Designing a minibinder against an Actinomycetes SAM-dependent methyltransferase

The target is a SAM-dependent methyltransferase from Actinomycetes: MTADGTPSGLDDVIRGDVPHSARIYNYWLGGKDNFEIDRAIGESVVQAEPEMLTMTRHNRAFLGRAVEYLVTECGIRQFLDVGTGLPTADNTHEVAQRAAPESRIVYVDNDPIVLAHARALLTSTPEGATDYLDADLREPRKVLAAAAATLDFSKPVGVILLGVLGHIAEDGDARAVIDALMDGTCAGSHLTISVNTNVVNKENMDRAAASYNEAFGRPPIYMYTPERLAAHFAGMELVDPGVVSVARWRPAGSPSGGEPPEMDAFAGVARKP

The starting design is a minibinder of 77 residues: MSEEKKEVAKELKKLVREELKKKGVSDYEIEAALEMVGVFVKHMPYELTKRILEAAKKDPKLIGSLLFFMVMESLSM

Predicted structure:
């Protein structure tokens, strides 16, 4: 059914006179696929909650730097990108394929709206491939089995878990997912994780998590410490500088020489030996 | 939109306007945010919209993060 009798999320994305979350998010990340109403809404949120938007932007910029590093410095040509969410500018495949056009990327998400947007927006170079799996991160063996149609797990794979582990309450459950994914990869594969933390502006982050969990909470989010994140890389070789705030992970050079700010999004990249 | 959802939207818009004014958001951008509230309440499950309203009533300082999460959660809807 269309807009009169069905959820109209996709239809709303297309219409330029009705605001839509995908276009607002695109605006926040510096994209141009948005209309004036989306920009006005997006700007109202930026003014009301500037720290959250700053973390969102830096988290996505980190992804771009990490993917580029993995392609250019580590020779990674294949990526399993789990739960990164709505396609924006500089998606994993765009970054990877710009540096190595033969790169192959599998996106995993179980949200049908995310998958619908991905199919409309995601393309590939002729030398590479992209694919989109409707699968649940909590069933990692099924994820690996389905991804094998596109990825060759006898060669190194970059596994990306950007902002998804916060929805898993227990460390043991998060570790089981990570172990199952990484056990399916060969030596030289890499793991990239980012999470929200509550160690820089603890009261603000705890309040934001509480408000999210009270209002949205399906599933809840749980804030990390950098130490909890570091523990998820146990048995792997952390890439310098290890677990740091996202803006501090191998930042682009600054003529002014200032160190990027620390924020409550922390990340690391590690090599499977 | 149901009468219950219309009331939630009305109450939530009032709280959002008051908080955004306190934060110095321009009138133009406030009205855009209120339109977003109306659209999202219309498309969200009623129970979710009630929880958002109750959170905003308990602590209006959370409204900025609630608006942010409304956008992020709508990406998943």
């Amino acid at each position: 059914m269309t807009a009169d009798g069905t959820p109209s999320g996709l239809d709303d994305v297309i219409r330029g006179d009705v605001p839509h979350s995908a276009r607002i998010y695109n605006y926040w990340l510096g994209g141009k696929d948005n209309f004036e109403i989306d920009r006005a809404i997006g700007e109202s949120v930026v003014q009301a909650e500037p720290e959250m938007l700053t973390m969102t932007r830096h988290n996505r910029a980190f992804l771009g730097r990490a993917v580029e590093y993995l392609v250019t410095e580590c020779g990674i040509r294949q990526f399993l990108d789990v739960g990164t969410g709505l396609p924006t500018a500089d998606n994993t495949h765009e970054v990877a394929q710009r540096a190595a056009p033969e790169s192959r990327i599998v996106y995993v998400d179980n949200d049908p709206i995310v998958l619908a947007h991905a199919r409309a927006l995601l393309t590939s170079t002729p030398e590479g491939a992209t694919d989109y799996l409707d699968a649940d991160l909590r069933e990692p063996r099924k994820v690996l089995a389905a991804a094998a149609a596109t990825l060759d797990f006898s060669k190194p794979v970059g596994v990306i878990l950007l902002g998804v582990l916060g929805h898993i309450a227990e460390d043991g459950d998060a570790r089981a997912v990570i172990d199952a994914l990484m056990d399916g990869t060969c030596a030289g594969s890499h793991l990239t994780i980012s999470v929200n933390t509550n160690v820089v502006n603890k009261e603000n982050m705890d309040r934001a998590a509480a408000s999210y969990n009270e209002a949205f909470g399906r599933p809840p989010i749980y804030m990390y410490t950098p130490e909890r994140l570091a523990a998820h890389f146990a048995g792997m070789e952390l890439v310098d500088p290890g677990v740091v705030s996202v803006a501090r992970w191998r930042p682009a050079g600054s003529p002014s020489g200032g160190e990027p700010p620390e924020m409550d999004a922390f990340a690391g990249v590690a090599r499977k030996p | 939109m149901s009468e219950e959802k219309k009331e939630v939207a009305k109450e939530l818009k009032k709280l959002v306007r008051e908080e955004l004014k306190k934060k110095g958001v321009s009138d133009y951008e406030i009205e855009a945010a209120l339109e977003m509230v109306g659209v999202f309440v219309k498309h969200m499950p009623y129970e979710l919209t009630k929880r958002i309203l109750e959170a905003a009533k308990k602590d209006p300082k959370l409204i900025g993060s609630l608006l942010f999460f409304m956008v992020m959660e709508s990406l998943s809807m």

The site on the target is mostly helical. It offers nonpolar side chains such as I24, W28, I41, M52, Y212 and F216, along with charged ones such as E49, R207, E214 and R218. The binder meets it mainly with helices 2, 3 and 4. Everything said here about structure and binding is computed, and none of it is measured. Each candidate is made from the best design so far and compared with it.

1. Is it true that V71N would impair recognition of the target? Not true; predicted recognition stays about steady. In binder helix 4, V71 rests against target S21, I24 and W28. Asparagine keeps those neighbors and adds a hydrogen bond to the S21 backbone, while binder L67 picks up target V45. The new bond may just offset the cost of placing an amide beside nonpolar groups. Valine stays.

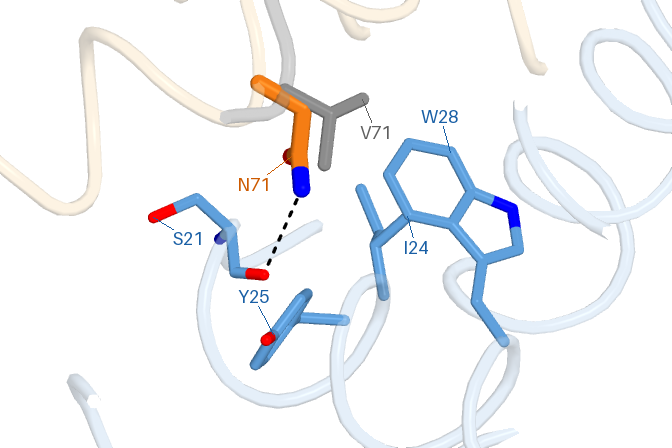
V71N beside target S21, I24, Y25 and W28, with the old side chain in gray, the new one in orange and target residues in blue. Only one of the repeated predictions is pictured each time, with dashes for its possible hydrogen bonds; a bond that most other predictions lack is treated as absent in the text.

2. Should E73V go into the affinity-maturation round? No; it is predicted to undermine binding. E73, in binder helix 4, hydrogen-bonds to target Y212 and lies against both that ring and F216. The valine cannot be placed reliably, so its contacts are unknown. A short, branched side chain may lack the reach for this spot or suit the helix poorly. The substitution is dropped.

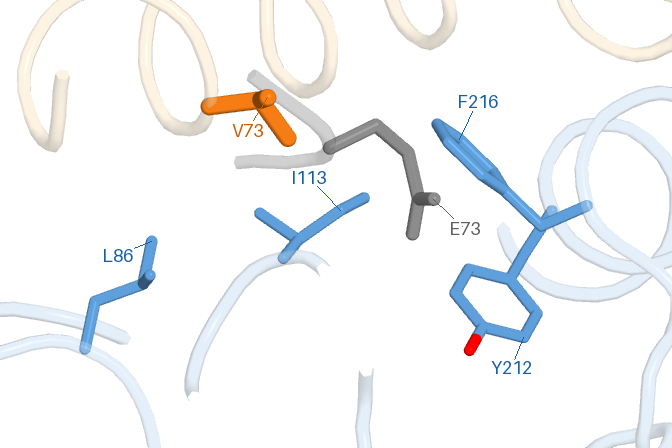
E73V with target L86, I113, Y212 and F216.

3. Is the M36F candidate worse at binding than the best design so far? No, it is predicted to be far better. M36, in binder helix 2, touches target I41. Phenylalanine holds that contact and reaches target I24 as well, although binder E73 loses its packing against target Y212. A broad, rigid ring probably covers these isoleucines more fully than a flexible methionine can. M36F is carried forward.

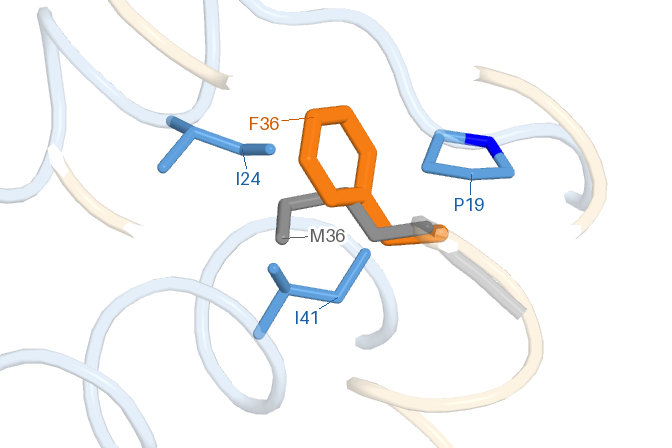
M36F with target P19, I24 and I41.

4. L62M would impair recognition of the target: true? Not true; recognition is expected to improve. From the binder loop before helix 4, L62 leans on target R207 and S211. Methionine stays with R207 and trades S211 for A208, and binder R51 gains contact with target R218. The unbranched chain may settle more easily against the small alanine. L62M joins M36F.

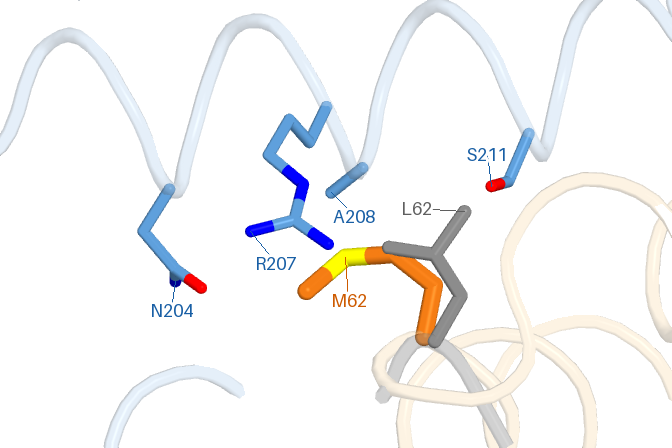
L62M with target N204, R207, A208 and S211.

5. Should S65F go into the affinity-maturation round? It is optional; modelled binding seems unaffected. S65, in binder helix 4, only grazes target E49, M52 and A208. Phenylalanine presses against all of them and Y212, and gains elsewhere include a salt bridge from binder K23 to target E49. However, binder F69 loses target A208, and binder E73 loses its hydrogen bond to Y212. The ring seems to gain at its neighbors' expense, and serine is kept.

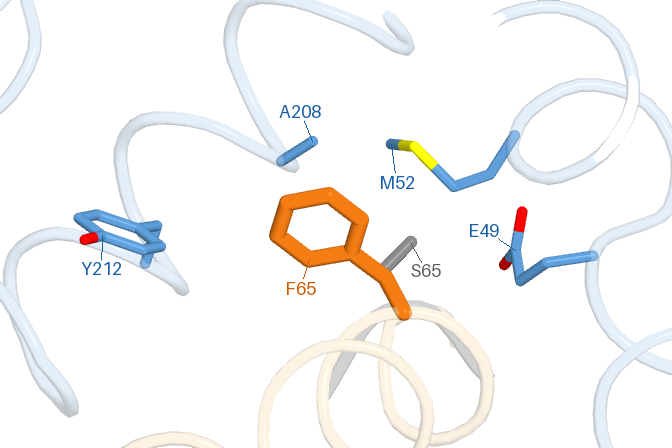
S65F with target E49, M52, A208 and Y212.

6. Does the F69Q candidate bind less well than the best design so far? Yes, its predicted binding is worse. F69, in binder helix 4, sits among target M52, A208, Y212 and F216. Glutamine retains only Y212 and F216, and its polar amide is probably a poor match for this largely nonpolar pocket. New hydrogen bonds from binder R51 to the backbone of target N213 and E214 do not make up the difference. F69 stays.

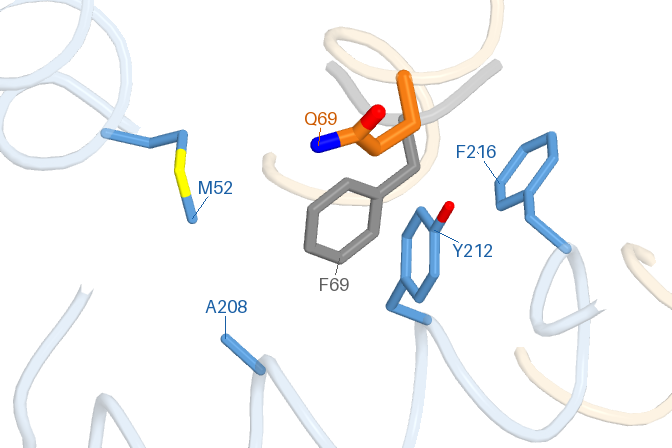
F69Q with target M52, A208, Y212 and F216.

7. Would E73Q impair recognition of the target? No; computed recognition holds about level. Glutamine at this helix 4 position remains against target F216 but gives up both the hydrogen bond and the packing with target Y212. Neither that bond nor the negative charge therefore looks essential. Taken with E73V, this suggests that a longer, helix-friendly side chain is what matters. The design keeps glutamate.

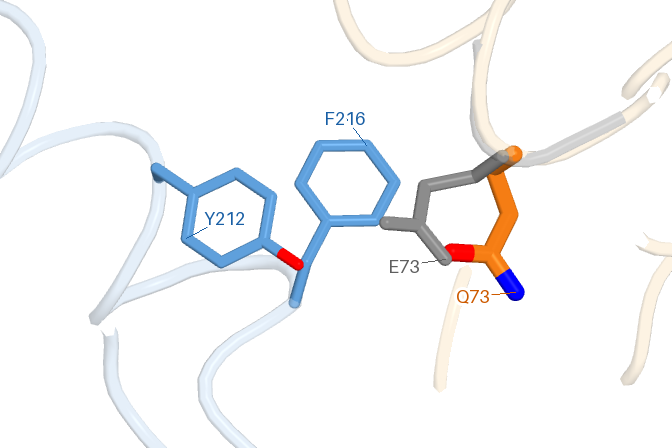
E73Q with target Y212 and F216.

8. Does D59S belong in the affinity-maturation round? No; it is expected to weaken binding. D59, in the binder loop after helix 3, forms a salt bridge with target R207. Serine is shorter and uncharged, and merely brushes target S211. Losing the charge pair is the likeliest explanation, and aspartate is retained.

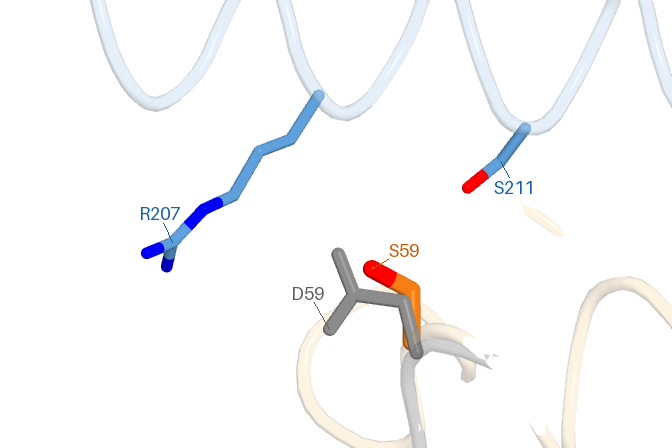
D59S with target R207 and S211.

9. Is the I52V candidate a weaker binder than the best design so far? No, it is predicted to be better. In binder helix 3, isoleucine and valine both lie against target A215 and F216, so their own contacts do not explain the gain. Elsewhere, binder F40 now reaches F216, while binder L66 leaves target S211. Trimming one carbon may let the surrounding side chains fit more closely around F216. I52V is carried forward with M36F and L62M.

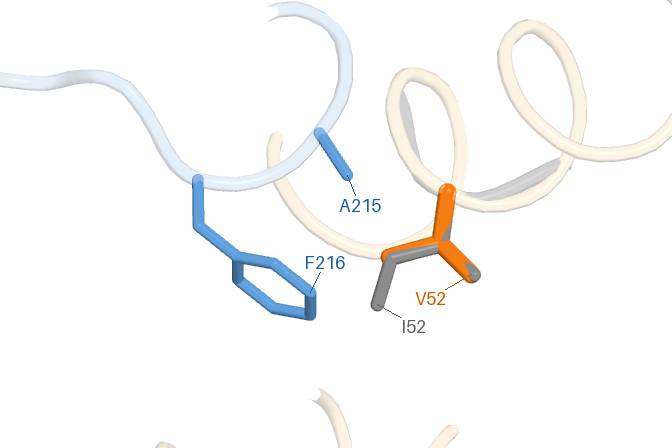
I52V with target A215 and F216.

10. With I52V in place, is it true that S65F would impair recognition? Not true; predicted recognition is again about unchanged. Binder S65 now contacts target E49, and phenylalanine extends from there to M52, N204 and A208. The salt bridge from binder K23 to E49 appears again, but binder F36, F40 and F69 lose target P19, F216 and A208, respectively. In both backgrounds, the extra bulk seems to redistribute contact without a net benefit. Serine stays.

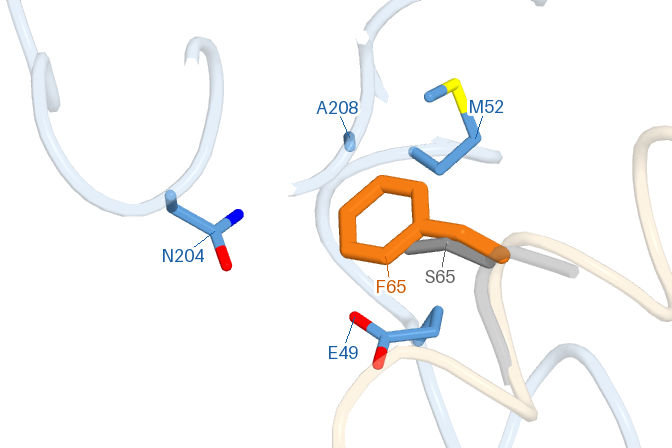
S65F with target E49, M52, N204 and A208.

11. Should M70F go into the affinity-maturation round? No; it seems to undermine modelled binding. M70, in binder helix 4, scarcely reaches target F216, whereas phenylalanine sits firmly against it. Although binder L66 regains target S211, binder Y28, E35 and F69 lose their packing with target E36, P19 and M52, respectively. The ring may crowd an already occupied area and shift the binder away from other partners. Methionine is kept.

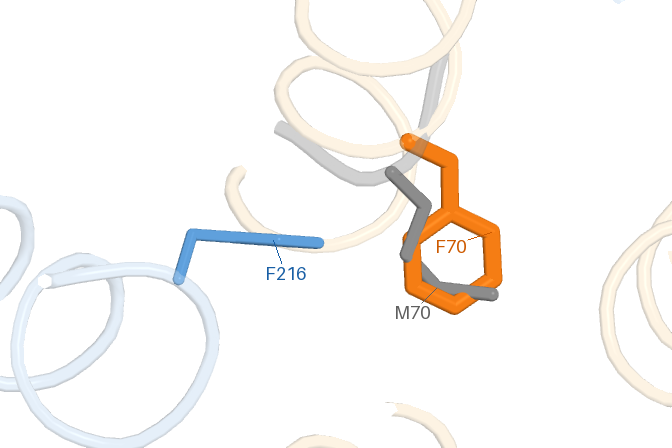
M70F with target F216.

12. Is the L75V candidate worse at binding than the best design so far? No, the two are predicted to be comparable. Near the end of binder helix 4, L75 contacts target S21, A22 and Y25. Valine meets target L86 instead, while binder S74 gains a hydrogen bond to target S21 and binder S76 touches target I113. This end of the helix appears able to rearrange at little cost. Leucine remains.

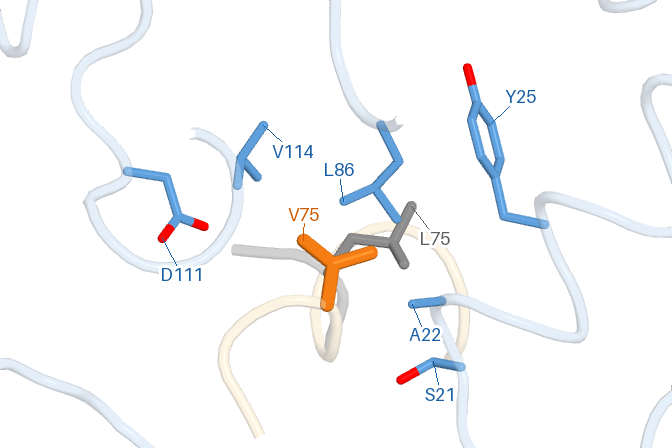
L75V with target S21, A22, Y25, L86, D111 and V114.

13. F69L would impair recognition of the target: true? True; recognition is predicted to suffer. Leucine keeps the helix 4 contacts with target M52, Y212 and F216 but misses A208, and binder E73 comes away from Y212. Since both glutamine and leucine fall short here, nonpolar character alone seems insufficient, and the pocket probably prefers the size and flat face of the ring. F69 is retained.

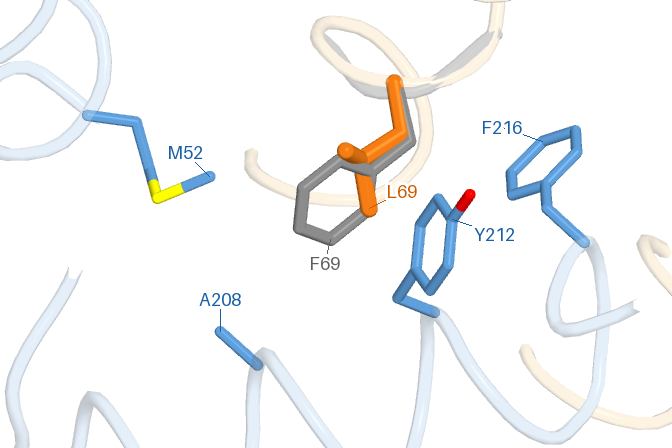
F69L with target M52, A208, Y212 and F216.

14. Is G64N one to take into the affinity-maturation round? No; predicted binding is far worse. G64, in binder helix 4, makes only glancing contact with target V45, A48 and E49. Asparagine rests against A48, but binder K23 loses its hydrogen bond to that residue's backbone, and binder L67 loses V45. Having no side chain, glycine probably allows a close approach that asparagine obstructs. Glycine stays.

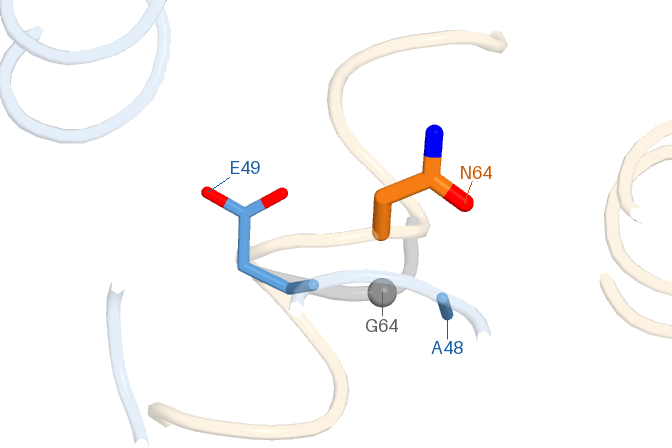
G64N with target A48 and E49.

15. Does the R51I candidate bind less well than the best design so far? Yes, it is computed to be much worse. R51, in binder helix 3, hydrogen-bonds to the backbone of target A215 and lies against A215 and R218. Isoleucine removes the positive charge close to R218, but keeps only the packing with A215. Binder V52, L67 and F69 also lose target A215, V45 and M52, respectively. Arginine's reach and hydrogen bond apparently outweigh any repulsion, and it is kept.

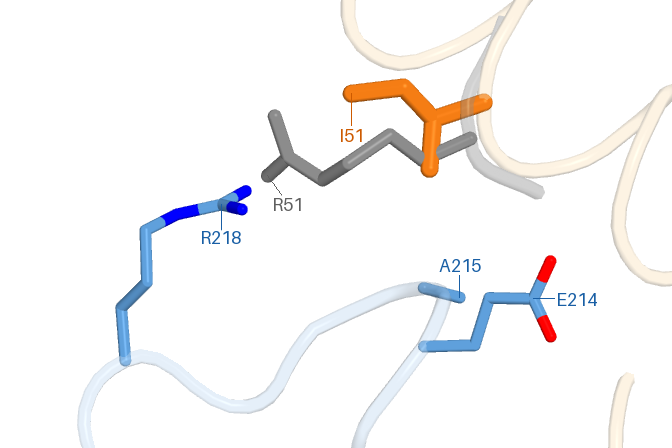
R51I with target E214, A215 and R218.

16. Is it true that M62N would impair recognition of the target? True; modelled recognition declines. In the binder loop, methionine's packing against target R207 and A208 gives way to hydrogen bonds with the R207 backbone and with S211. Binder E35 and F36 both lose target P19. The new bonds may not repay the cost of stripping water from an amide and giving up nonpolar contact. Methionine stays.

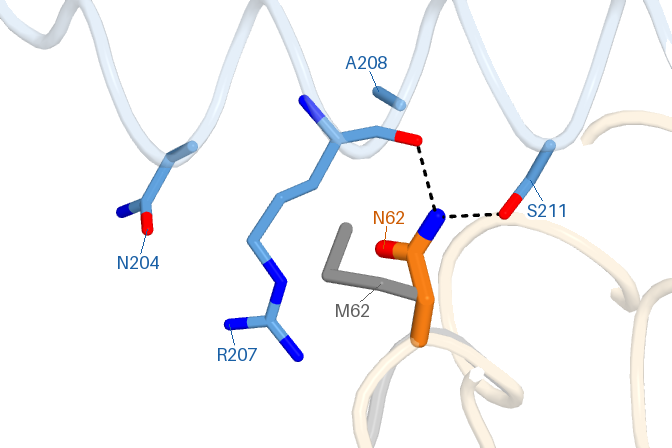
M62N with target N204, R207, A208 and S211.

17. Should A33M go into the affinity-maturation round? It is optional; predicted binding hardly moves. A33, in binder helix 2, just skims target I41 and S44. Methionine makes fuller contact with I41, but binder A32 loses that same partner, and binder Y28 and L67 lose their packing with target E36 and V45, respectively. The exchange looks roughly even, and alanine is kept.

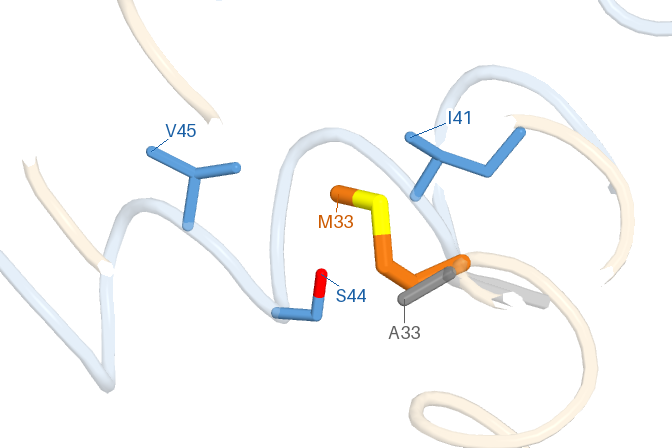
A33M with target I41, S44 and V45.

The best design overall is M36F+I52V+L62M. It is predicted to bind far better than the starting design, and its interface is modelled with confidence.

Its sequence is: MSEEKKEVAKELKKLVREELKKKGVSDYEIEAALEFVGVFVKHMPYELTKRVLEAAKKDPKMIGSLLFFMVMESLSM

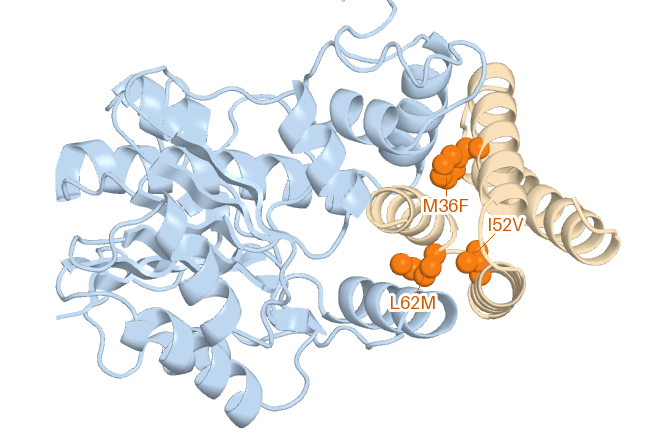
The whole final complex, with the target in pale blue, the binder in pale orange and the side chains of M36F+I52V+L62M as orange spheres.

Against this target, the predictions favor a nonpolar center with carefully sized side chains. Binder position 36 does best with phenylalanine over target P19, I24 and I41, and position 69 with phenylalanine among target M52, A208, Y212 and F216. A compact valine suits position 52 beside target A215 and F216, and methionine suits position 62 against target R207 and A208. Binder F68 also lies in this center, against target W28, M52 and L53, though no candidate tests it.

Around the center, the predictions favor binder R51 for its bond to the backbone of target A215, D59 for its pairing with target R207, and glycine at position 64. Binder position 73 accepts glutamate or glutamine but fares worse with valine, while the substitutions tried at 33, 65, 71 and 75 make little difference. The predictions argue against added bulk at binder positions 64 and 70, polar amides at 62 and 69, leucine at 69, and removing the charged side chains at 51 and 59. A new contact is best judged together with whatever its neighbors give up.